The target is a leucine-rich repeat protein from Alienimonas, or possibly one domain of it: MPTAVLFAAVLLAFQEPSSGEPPQVPPLSDADRAAIAAVEALGGQVVQRAQNDARLDVSFHLGDVELTAKHLDALVPLADRLHELNLRGTPFDDGLSRKLTLLTNLRKLHLEGTKIGDAALVPVGTLERLEYLNLYGTKVTDAGLKNLRGLVALRSLYVWDTAVTTAGALALMKDLPEVQIVGVDLPPAPRTPLNAPKPAPETAPEEDQE

The starting design is a 78-residue helical minibinder: MTLEESRREFRRRSGNEELLDLMEAVIERGAEEEFERLKKAAFKFLKENSDSPDYDELQEIIFEMLQEAQKKVRRKRQ

Folding the sequences together gives this model.
């Protein structure tokens, strides 16, 4: 029983952000509110994650926003607290993608249906805290996926309707054993039902625990 | 959530019985051509519902269902 107790304590400490104590950032300052207003004036939606979590989720996917560099530049004053960025369906492209490198605290990035290809994954690959990346309906290929090999926090990667193949996904999973890649024909994980952030089942080929 | 709970939630949010019927057919028979029709219908649904307030939830459910259907097609081929 003592070993099981120690194991549970370690697991609870590792899971701290999911329990109800959100990650702490300072409350919004007046400068933050001005930056939020500037984003909203450009057609962005800004949502605070919770009353006691002043991290921000920003979306430009509504309102037919003609996304340009100024939209992404407007996020920079908020970069430290920006948790999620949703660019789904916007004309975001490879030329704009370098603007993402300053948003170093991003954990979720939605790029579904944008105009990106492999080149955009170079700056995306610098977002080391990224946990969720959605590439559905983009022109990404196996070559682009190689740029994500350093994203050690990545848990969910969606690649439906892209040129990514099983081979490219398996190659990335060797570098990122905990990523779940959705949208390619992978061998089944022995125990993973649904929604599990799972290390790549092929990185430990005889480990049923994966 | 279970696959059955995901199907129930999709039905509740979308009312789209056609997509669910096609999903059930692929799950039961594992036919490649039915899976291709399922994928086309699913991607069309997501495009037509891109402005839905439930889009992220609907997409997640659809992608889970597609992944399960793909497993059935692979097993049938083997």
């Amino acid at each position: 029983m003592p070993t099981a107790v120690l194991f549970a304590a370690v697991l609870l400490a590792f899971q701290e952000p999911s329990s109800g104590e959100p990650p702490q950032v300072p409350p919004l300052s007046d400068a933050d509110r001005a930056a939020i207003a500037a984003v909203e004036a450009l057609g962005g939606q800004v949502v605070q994650r919770a009353q006691n979590d002043a991290r921000l989720d920003v979306s430009f996917h509504l309102g037919d926003v003609e996304l340009t560099a100024k939209h992404l530049d407007a996020l920079v004053p908020l970069a430290d607290r920006l948790h999620e960025l949703n660019l789904r369906g916007t004309p975001f492209d490879d030329g704009l993608s370098r603007k993402l490198t300053l948003l170093t605290n991003l954990r979720k990035l939605h790029l579904e249906g944008t105009k990106i290809g492999d080149a955009a994954l170079v700056p995306v690959g610098t977002l080391e805290r990224l946990e969720y990346l959605n590439l559905y309906g983009t022109k990404v290929t196996d070559a682009g996926l190689k740029n994500l090999r350093g994203l050690v926090a990545l848990r969910s990667l969606y690649v439906w309707d892209t040129a990514v193949t099983t081979a490219g996904a398996l190659a990335l999973m060797k570098d990122l054993p905990e990523v779940q890649i959705v949208g390619v024909d992978l061998p089944p994980a022995p125990r993973t039902p649904l929604n599990a952030p799972k290390p790549a089942p092929e990185t430990a080929p005889e480990e049923d625990q994966e | 959530m279970t696959l059955e709970e995901s199907r129930r939630e999709f039905r509740r949010r979308s009312g789209n019985e056609e997509l669910l019927d096609l999903m059930e057919a692929v799950i039961e028979r594992g036919a490649e051509e039915e899976f291709e029709r399922l994928k086309k219908a699913a991607f069309k649904f997501l495009k037509e519902n891109s402005d839905s307030p439930d889009y992220d939830e609907l997409q997640e459910i659809i992608f889970e269902m597609l992944q399960e259907a793909q497993k059935k097609v692979r097993r049938k081929r083997q």

The site centres on the target's Tyr136, Tyr158 and Trp160, an aromatic patch covered by binder helices 3 and 4. On one side the target offers Arg88, Glu112 and Asn134, and on the other a loop carrying Asp185 and Pro187. All structures and effects here come from computation, with nothing measured at the bench. Each mutant is made from, and compared with, the best design so far, which I call the template.

E60N/R75W changes two helix 4 residues that have no steady contact with the target. This mutant is predicted to bind less avidly than the template. Neither new side chain finds a partner, but the binder shifts: its Arg74 loses a salt bridge to target Asp185, and its Gln70 leaves Asp185 for the backbone of target Val184. The cost is probably indirect.

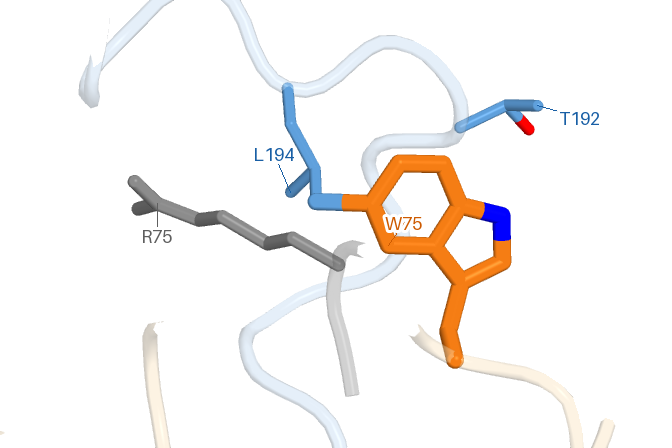
R75W near target Thr192 and Leu194, with the old binder laid onto the new pose (old side chain gray, new one orange, target residues blue). Only one of the repeated predictions is pictured each time, with dashes for its possible hydrogen bonds; only those that persist from model to model count as bonds in the text.

F35H/L46F/Y55K/R74M replaces residues that touch, respectively, the target's Trp160, Tyr136, Arg88 and the Asp185/Pro187 pair. Its modelled binding falls far below the template's. No reliable pose emerges, perhaps because so much of the interface changes at once.

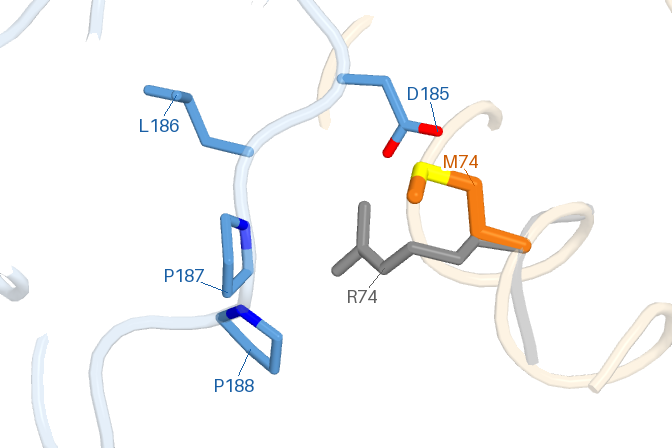
R74M laid onto the earlier pose, beside target Asp185, Leu186, Pro187 and Pro188.

K71E reverses the charge of a helix 4 residue with no stable target partner. It is predicted to be affinity-enhancing and becomes the template. Glu71 makes no steady contact either, while the pose shifts and binder Gln70 loses its hydrogen bond to the target Asp185 backbone. These contacts don't explain the gain.

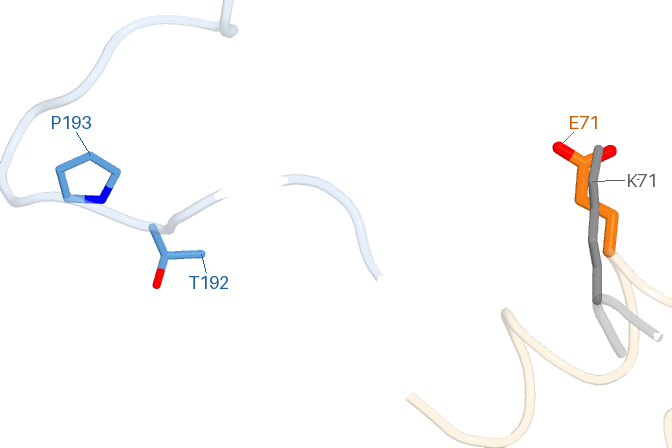
K71E with target Thr192 and Pro193.

A25R/R74W alters Ala25, off the interface in helix 2, and Arg74, which now rests against target Leu186 and Pro187. Introducing the pair raises the computed affinity, and both are carried forward. Trp74 keeps those contacts and adds target Pro188, while Arg25 stays unengaged. An indole stacks well on proline rings, which could explain the gain, though neither mutation is tested alone.

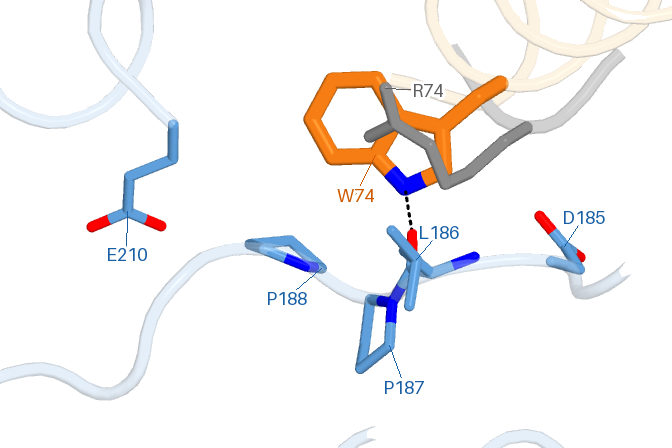
R74W with target Asp185, Leu186, Pro187 and Pro188.

F43I replaces a helix 3 ring that lies against target Tyr136, Trp160 and Asp161. The mutant is expected to bind far less avidly than the template. The binder shifts, and Ile43 reaches only Asp161. A short, branched side chain probably cannot span this patch.

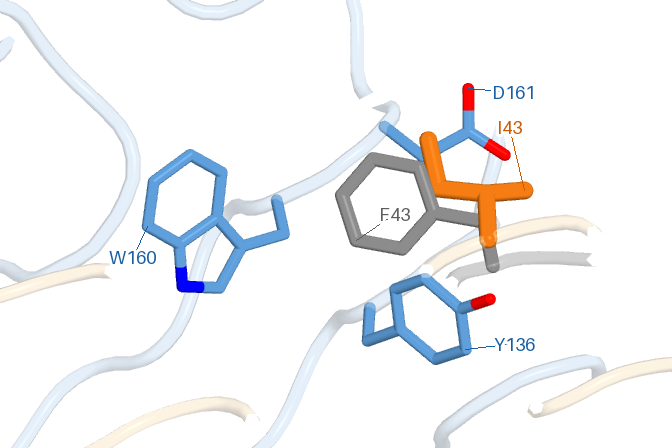
F43I with target Tyr136, Trp160 and Asp161.

F43L puts leucine in place of the same ring, with the same target neighbours at stake. This variant's predicted binding underperforms the template by a wide margin. In a shifted pose, Leu43 holds target Tyr136 and Asp161 but misses Trp160, which suggests that hydrophobicity alone is not enough.

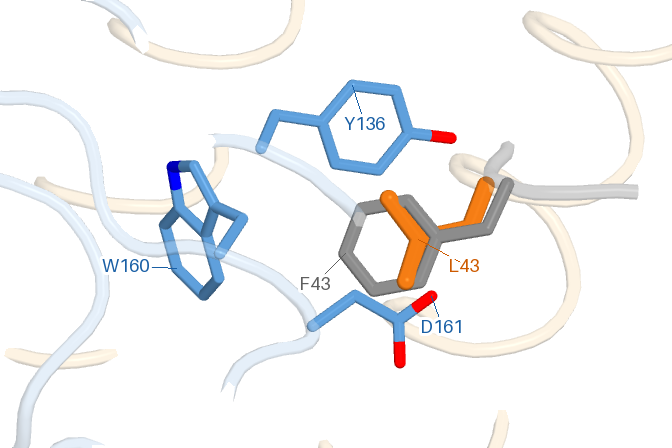
F43L beside target Tyr136, Trp160 and Asp161.

D56Y/M65I/Q67D/W74R falls entirely in helix 4. In the template, Asp56 forms a salt bridge with target Arg88, Met65 has no steady partner, Gln67 touches target Val182, and Trp74 covers target Leu186 to Pro188. The variant is computed to be strongly affinity-lowering. It docks differently, with Tyr56 on target Lys108 and Tyr132, Asp67 at target His61 and Arg88, and Arg74 paired with target Asp64. The new contacts apparently don't compensate for those abandoned.

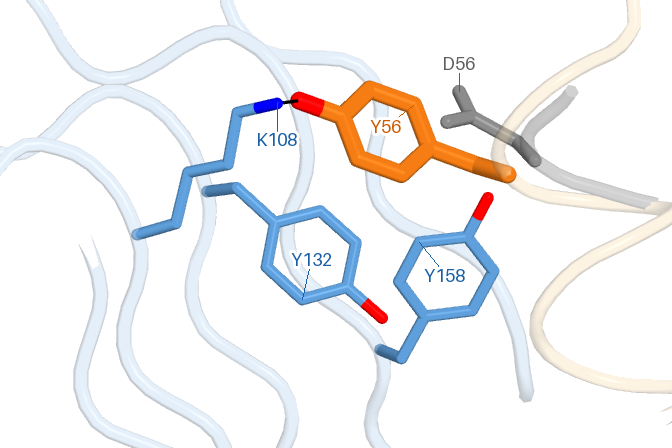
D56Y near target Lys108, Tyr132 and Tyr158, with the old binder laid onto the new pose.

S14G removes a helix 1 side chain that doesn't engage the target. Introducing it leaves the predicted affinity about the same, so the template stays. The pose shifts, but Gly14 is also clear of the target, which probably explains the indifference.

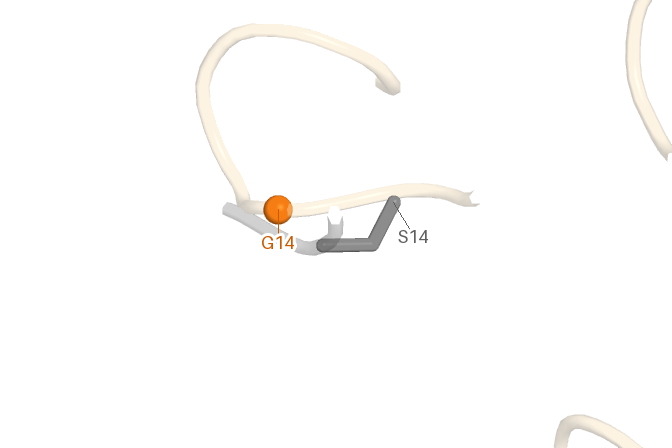
S14G, with no target residue close enough to draw.

F43Y/L46A/Q70R/R77G changes Phe43 on the aromatic patch, Leu46 on target Tyr136, and Gln70 and Arg77, both at target Asp185. The mutant is predicted to bind much less avidly than the template. It cannot be placed with confidence, so no single mutation can be blamed.

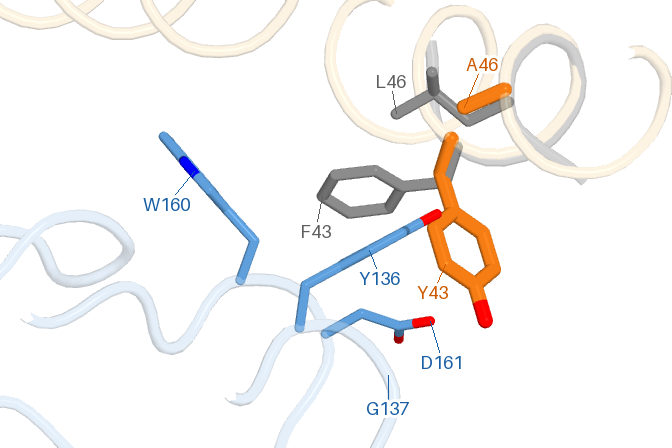
F43Y/L46A laid onto the earlier pose, near target Tyr136, Gly137, Trp160 and Asp161.

F43A/R77M swaps out the ring on the aromatic patch and the arginine that pairs with target Asp185. Its computed binding greatly underperforms the template. There is no dependable pose to inspect, but a methyl group is unlikely to fill the ring's space, and methionine cannot form a salt bridge.

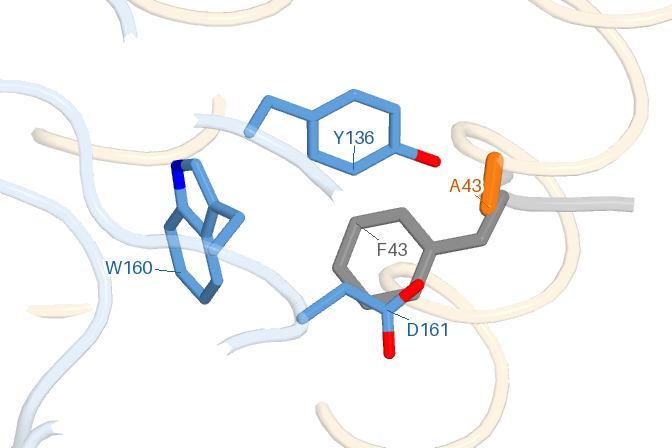
F43A with target Tyr136, Trp160 and Asp161.

F43Y/L46F/Q70L/R77E again changes two residues on the aromatic patch and two at target Asp185. The prediction marks it as sharply affinity-lowering. The pose is uncertain, although Glu77 would plausibly repel the aspartate that Arg77 attracts.

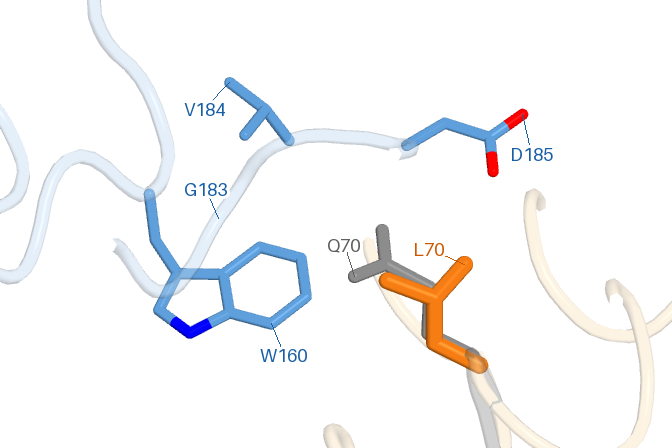
Q70L laid onto the earlier pose, near target Trp160, Gly183, Val184 and Asp185.

Y55F takes the hydroxyl off a helix 4 tyrosine lying against target Arg88. Introducing it lowers the predicted affinity. Phe55 still touches Arg88, so the contacts give no clear reason. Tyrosine's more polar ring may simply suit the charged guanidinium better.

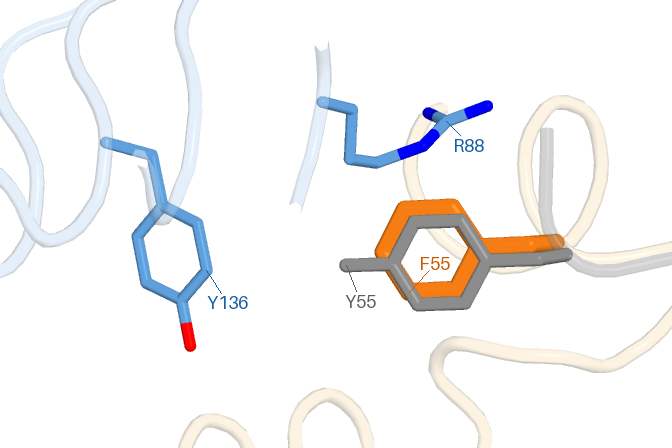
Y55F with target Arg88 and Tyr136.

L66D replaces a helix 4 leucine that sits against target Trp160. The mutant is expected to bind far less avidly than the template, and it yields no trustworthy pose. Burying a carboxylate against an indole is probably costly, and aspartate is also a poor helix former.

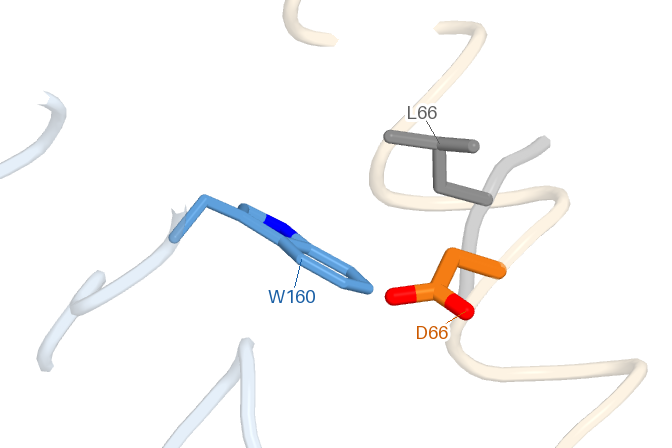
L66D laid onto the earlier pose, beside target Trp160.

K39N/F43I/S50R/D56Q changes Lys39 on target Trp160, Phe43 on the aromatic patch, and two partners of target Arg88: Ser50, through a backbone hydrogen bond, and Asp56, through a salt bridge. Its modelled binding trails far behind the template's, with no convincing pose. F43I alone produces a large drop, so the part played by the other three is unknown.

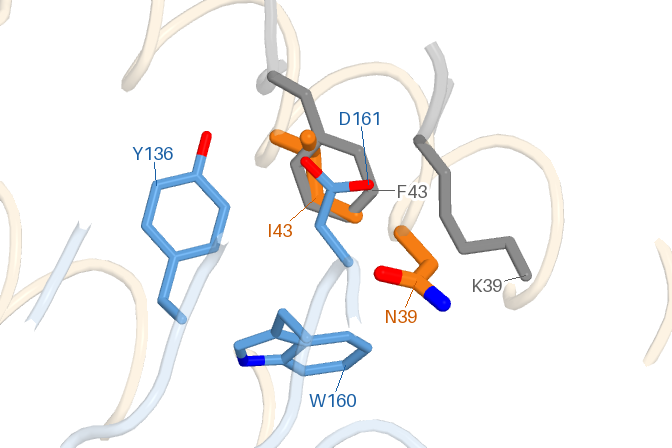
K39N/F43I with target Tyr136, Trp160 and Asp161.

F43M substitutes a flexible side chain for the ring touching target Tyr136, Trp160 and Asp161. It is computed to be severely affinity-lowering. Met43 reaches both aromatics but loses Asp161, and the pose shifts. Like isoleucine and leucine, it seems unable to cover all three as a flat ring does.

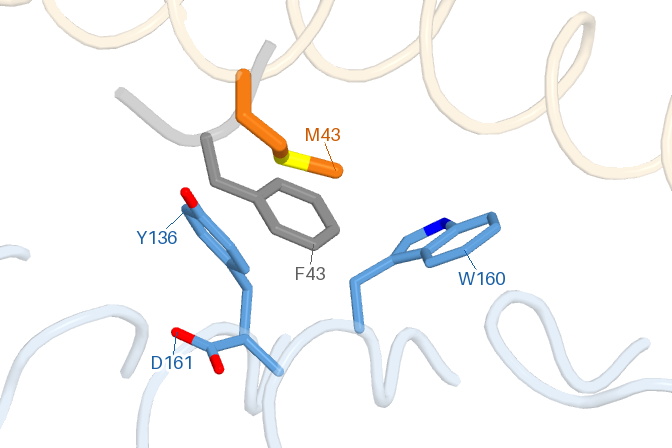
F43M beside target Tyr136, Trp160 and Asp161.

L22E/E24L/F43Y/I62V adds a hydroxyl to that ring and changes three residues without steady target contacts, two in helix 2 and one in helix 4. Introducing the set raises the predicted affinity, making it the template. Tyr43 keeps all three partners and adds a hydrogen bond to the backbone of target Asp161, while the other three residues remain off the interface. That bond is a plausible contributor, but F43Y is never tested alone, and it also appears in two mutants that fare far worse.

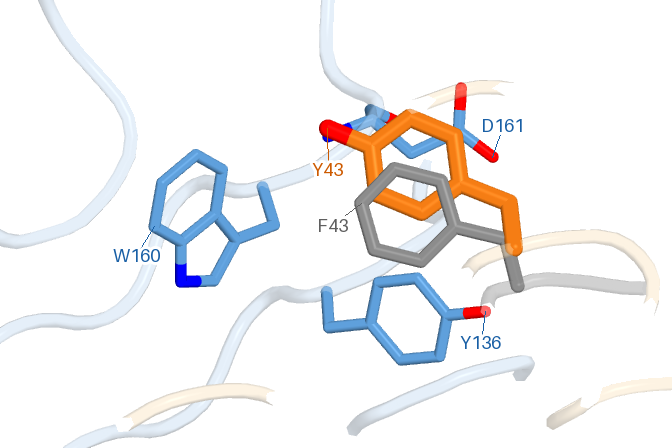
F43Y with target Tyr136, Trp160 and Asp161.

L3Q/K39R/Y55W/E71K changes four residues that all touch the target in this template. Leu3 meets target Leu194, Lys39 target Trp160 and Tyr55 target Arg88, while Glu71 now rests on target Pro188 and pairs with target Arg191. The mutant is predicted to bind much less avidly. Gln3 loses contact, Lys71 keeps only Pro188, Arg39 turns to target Asp185, and Trp55 extends onto target Tyr136 and Trp160. The shifted binder gains some packing, but its Phe35 leaves Trp160, and its Tyr43 loses both Tyr136 and the backbone hydrogen bond. Those losses probably outweigh the gains.

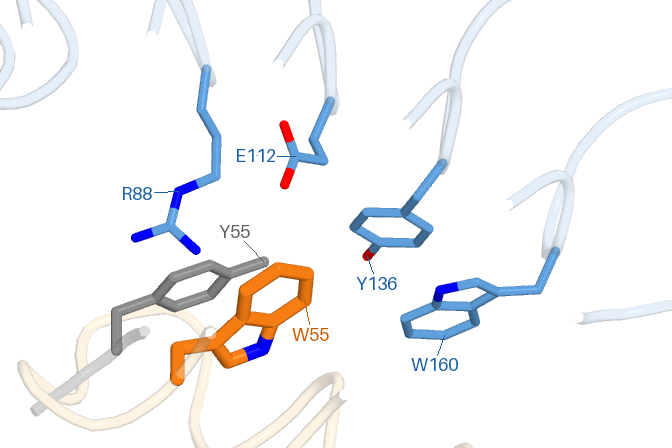
Y55W with target Arg88, Glu112, Tyr136 and Trp160.

The best design overall carries L22E/E24L/A25R/F43Y/I62V/K71E/R74W, has a confidently modelled interface, and is predicted to bind far better than the start: MTLEESRREFRRRSGNEELLDEMLRVIERGAEEEFERLKKAAYKFLKENSDSPDYDELQEIVFEMLQEAQEKVWRKRQ

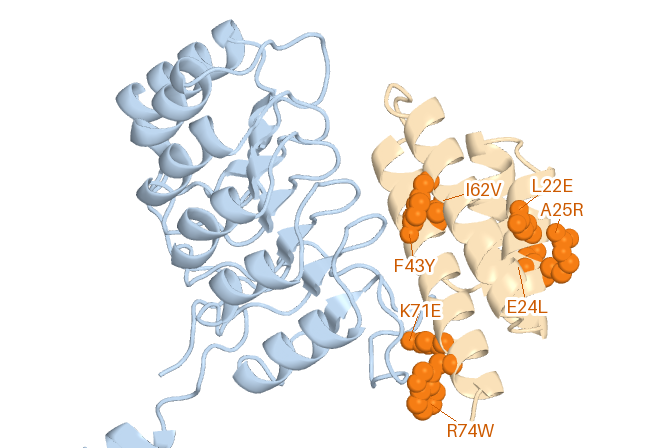
The final complex, with the target pale blue, the binder pale orange and the side chains that differ from the start as orange spheres.

Against this target, the predictions most clearly favor an aromatic ring at binder position 43, spanning target Tyr136, Trp160 and Asp161. Phenylalanine fits, and tyrosine can add a backbone hydrogen bond. Binder Phe35, Lys39, Leu46, Phe63 and Leu66 complete the packing around the aromatic patch. On the polar flank, tyrosine is favored over phenylalanine at binder position 55, joining binder Ser50 and Asp56 around target Arg88, while binder Gln59 hydrogen-bonds to target Glu112 and Asn134.

Along the target's proline-rich loop, the favored design places its Trp74 on target Leu186 to Pro188, its Gln70 and Arg77 at target Asp185, and its acidic Glu68 and Glu71 at target Arg191. The predictions argue against non-aromatic side chains at binder position 43, aspartate at 66, and replacing several established contacts at once.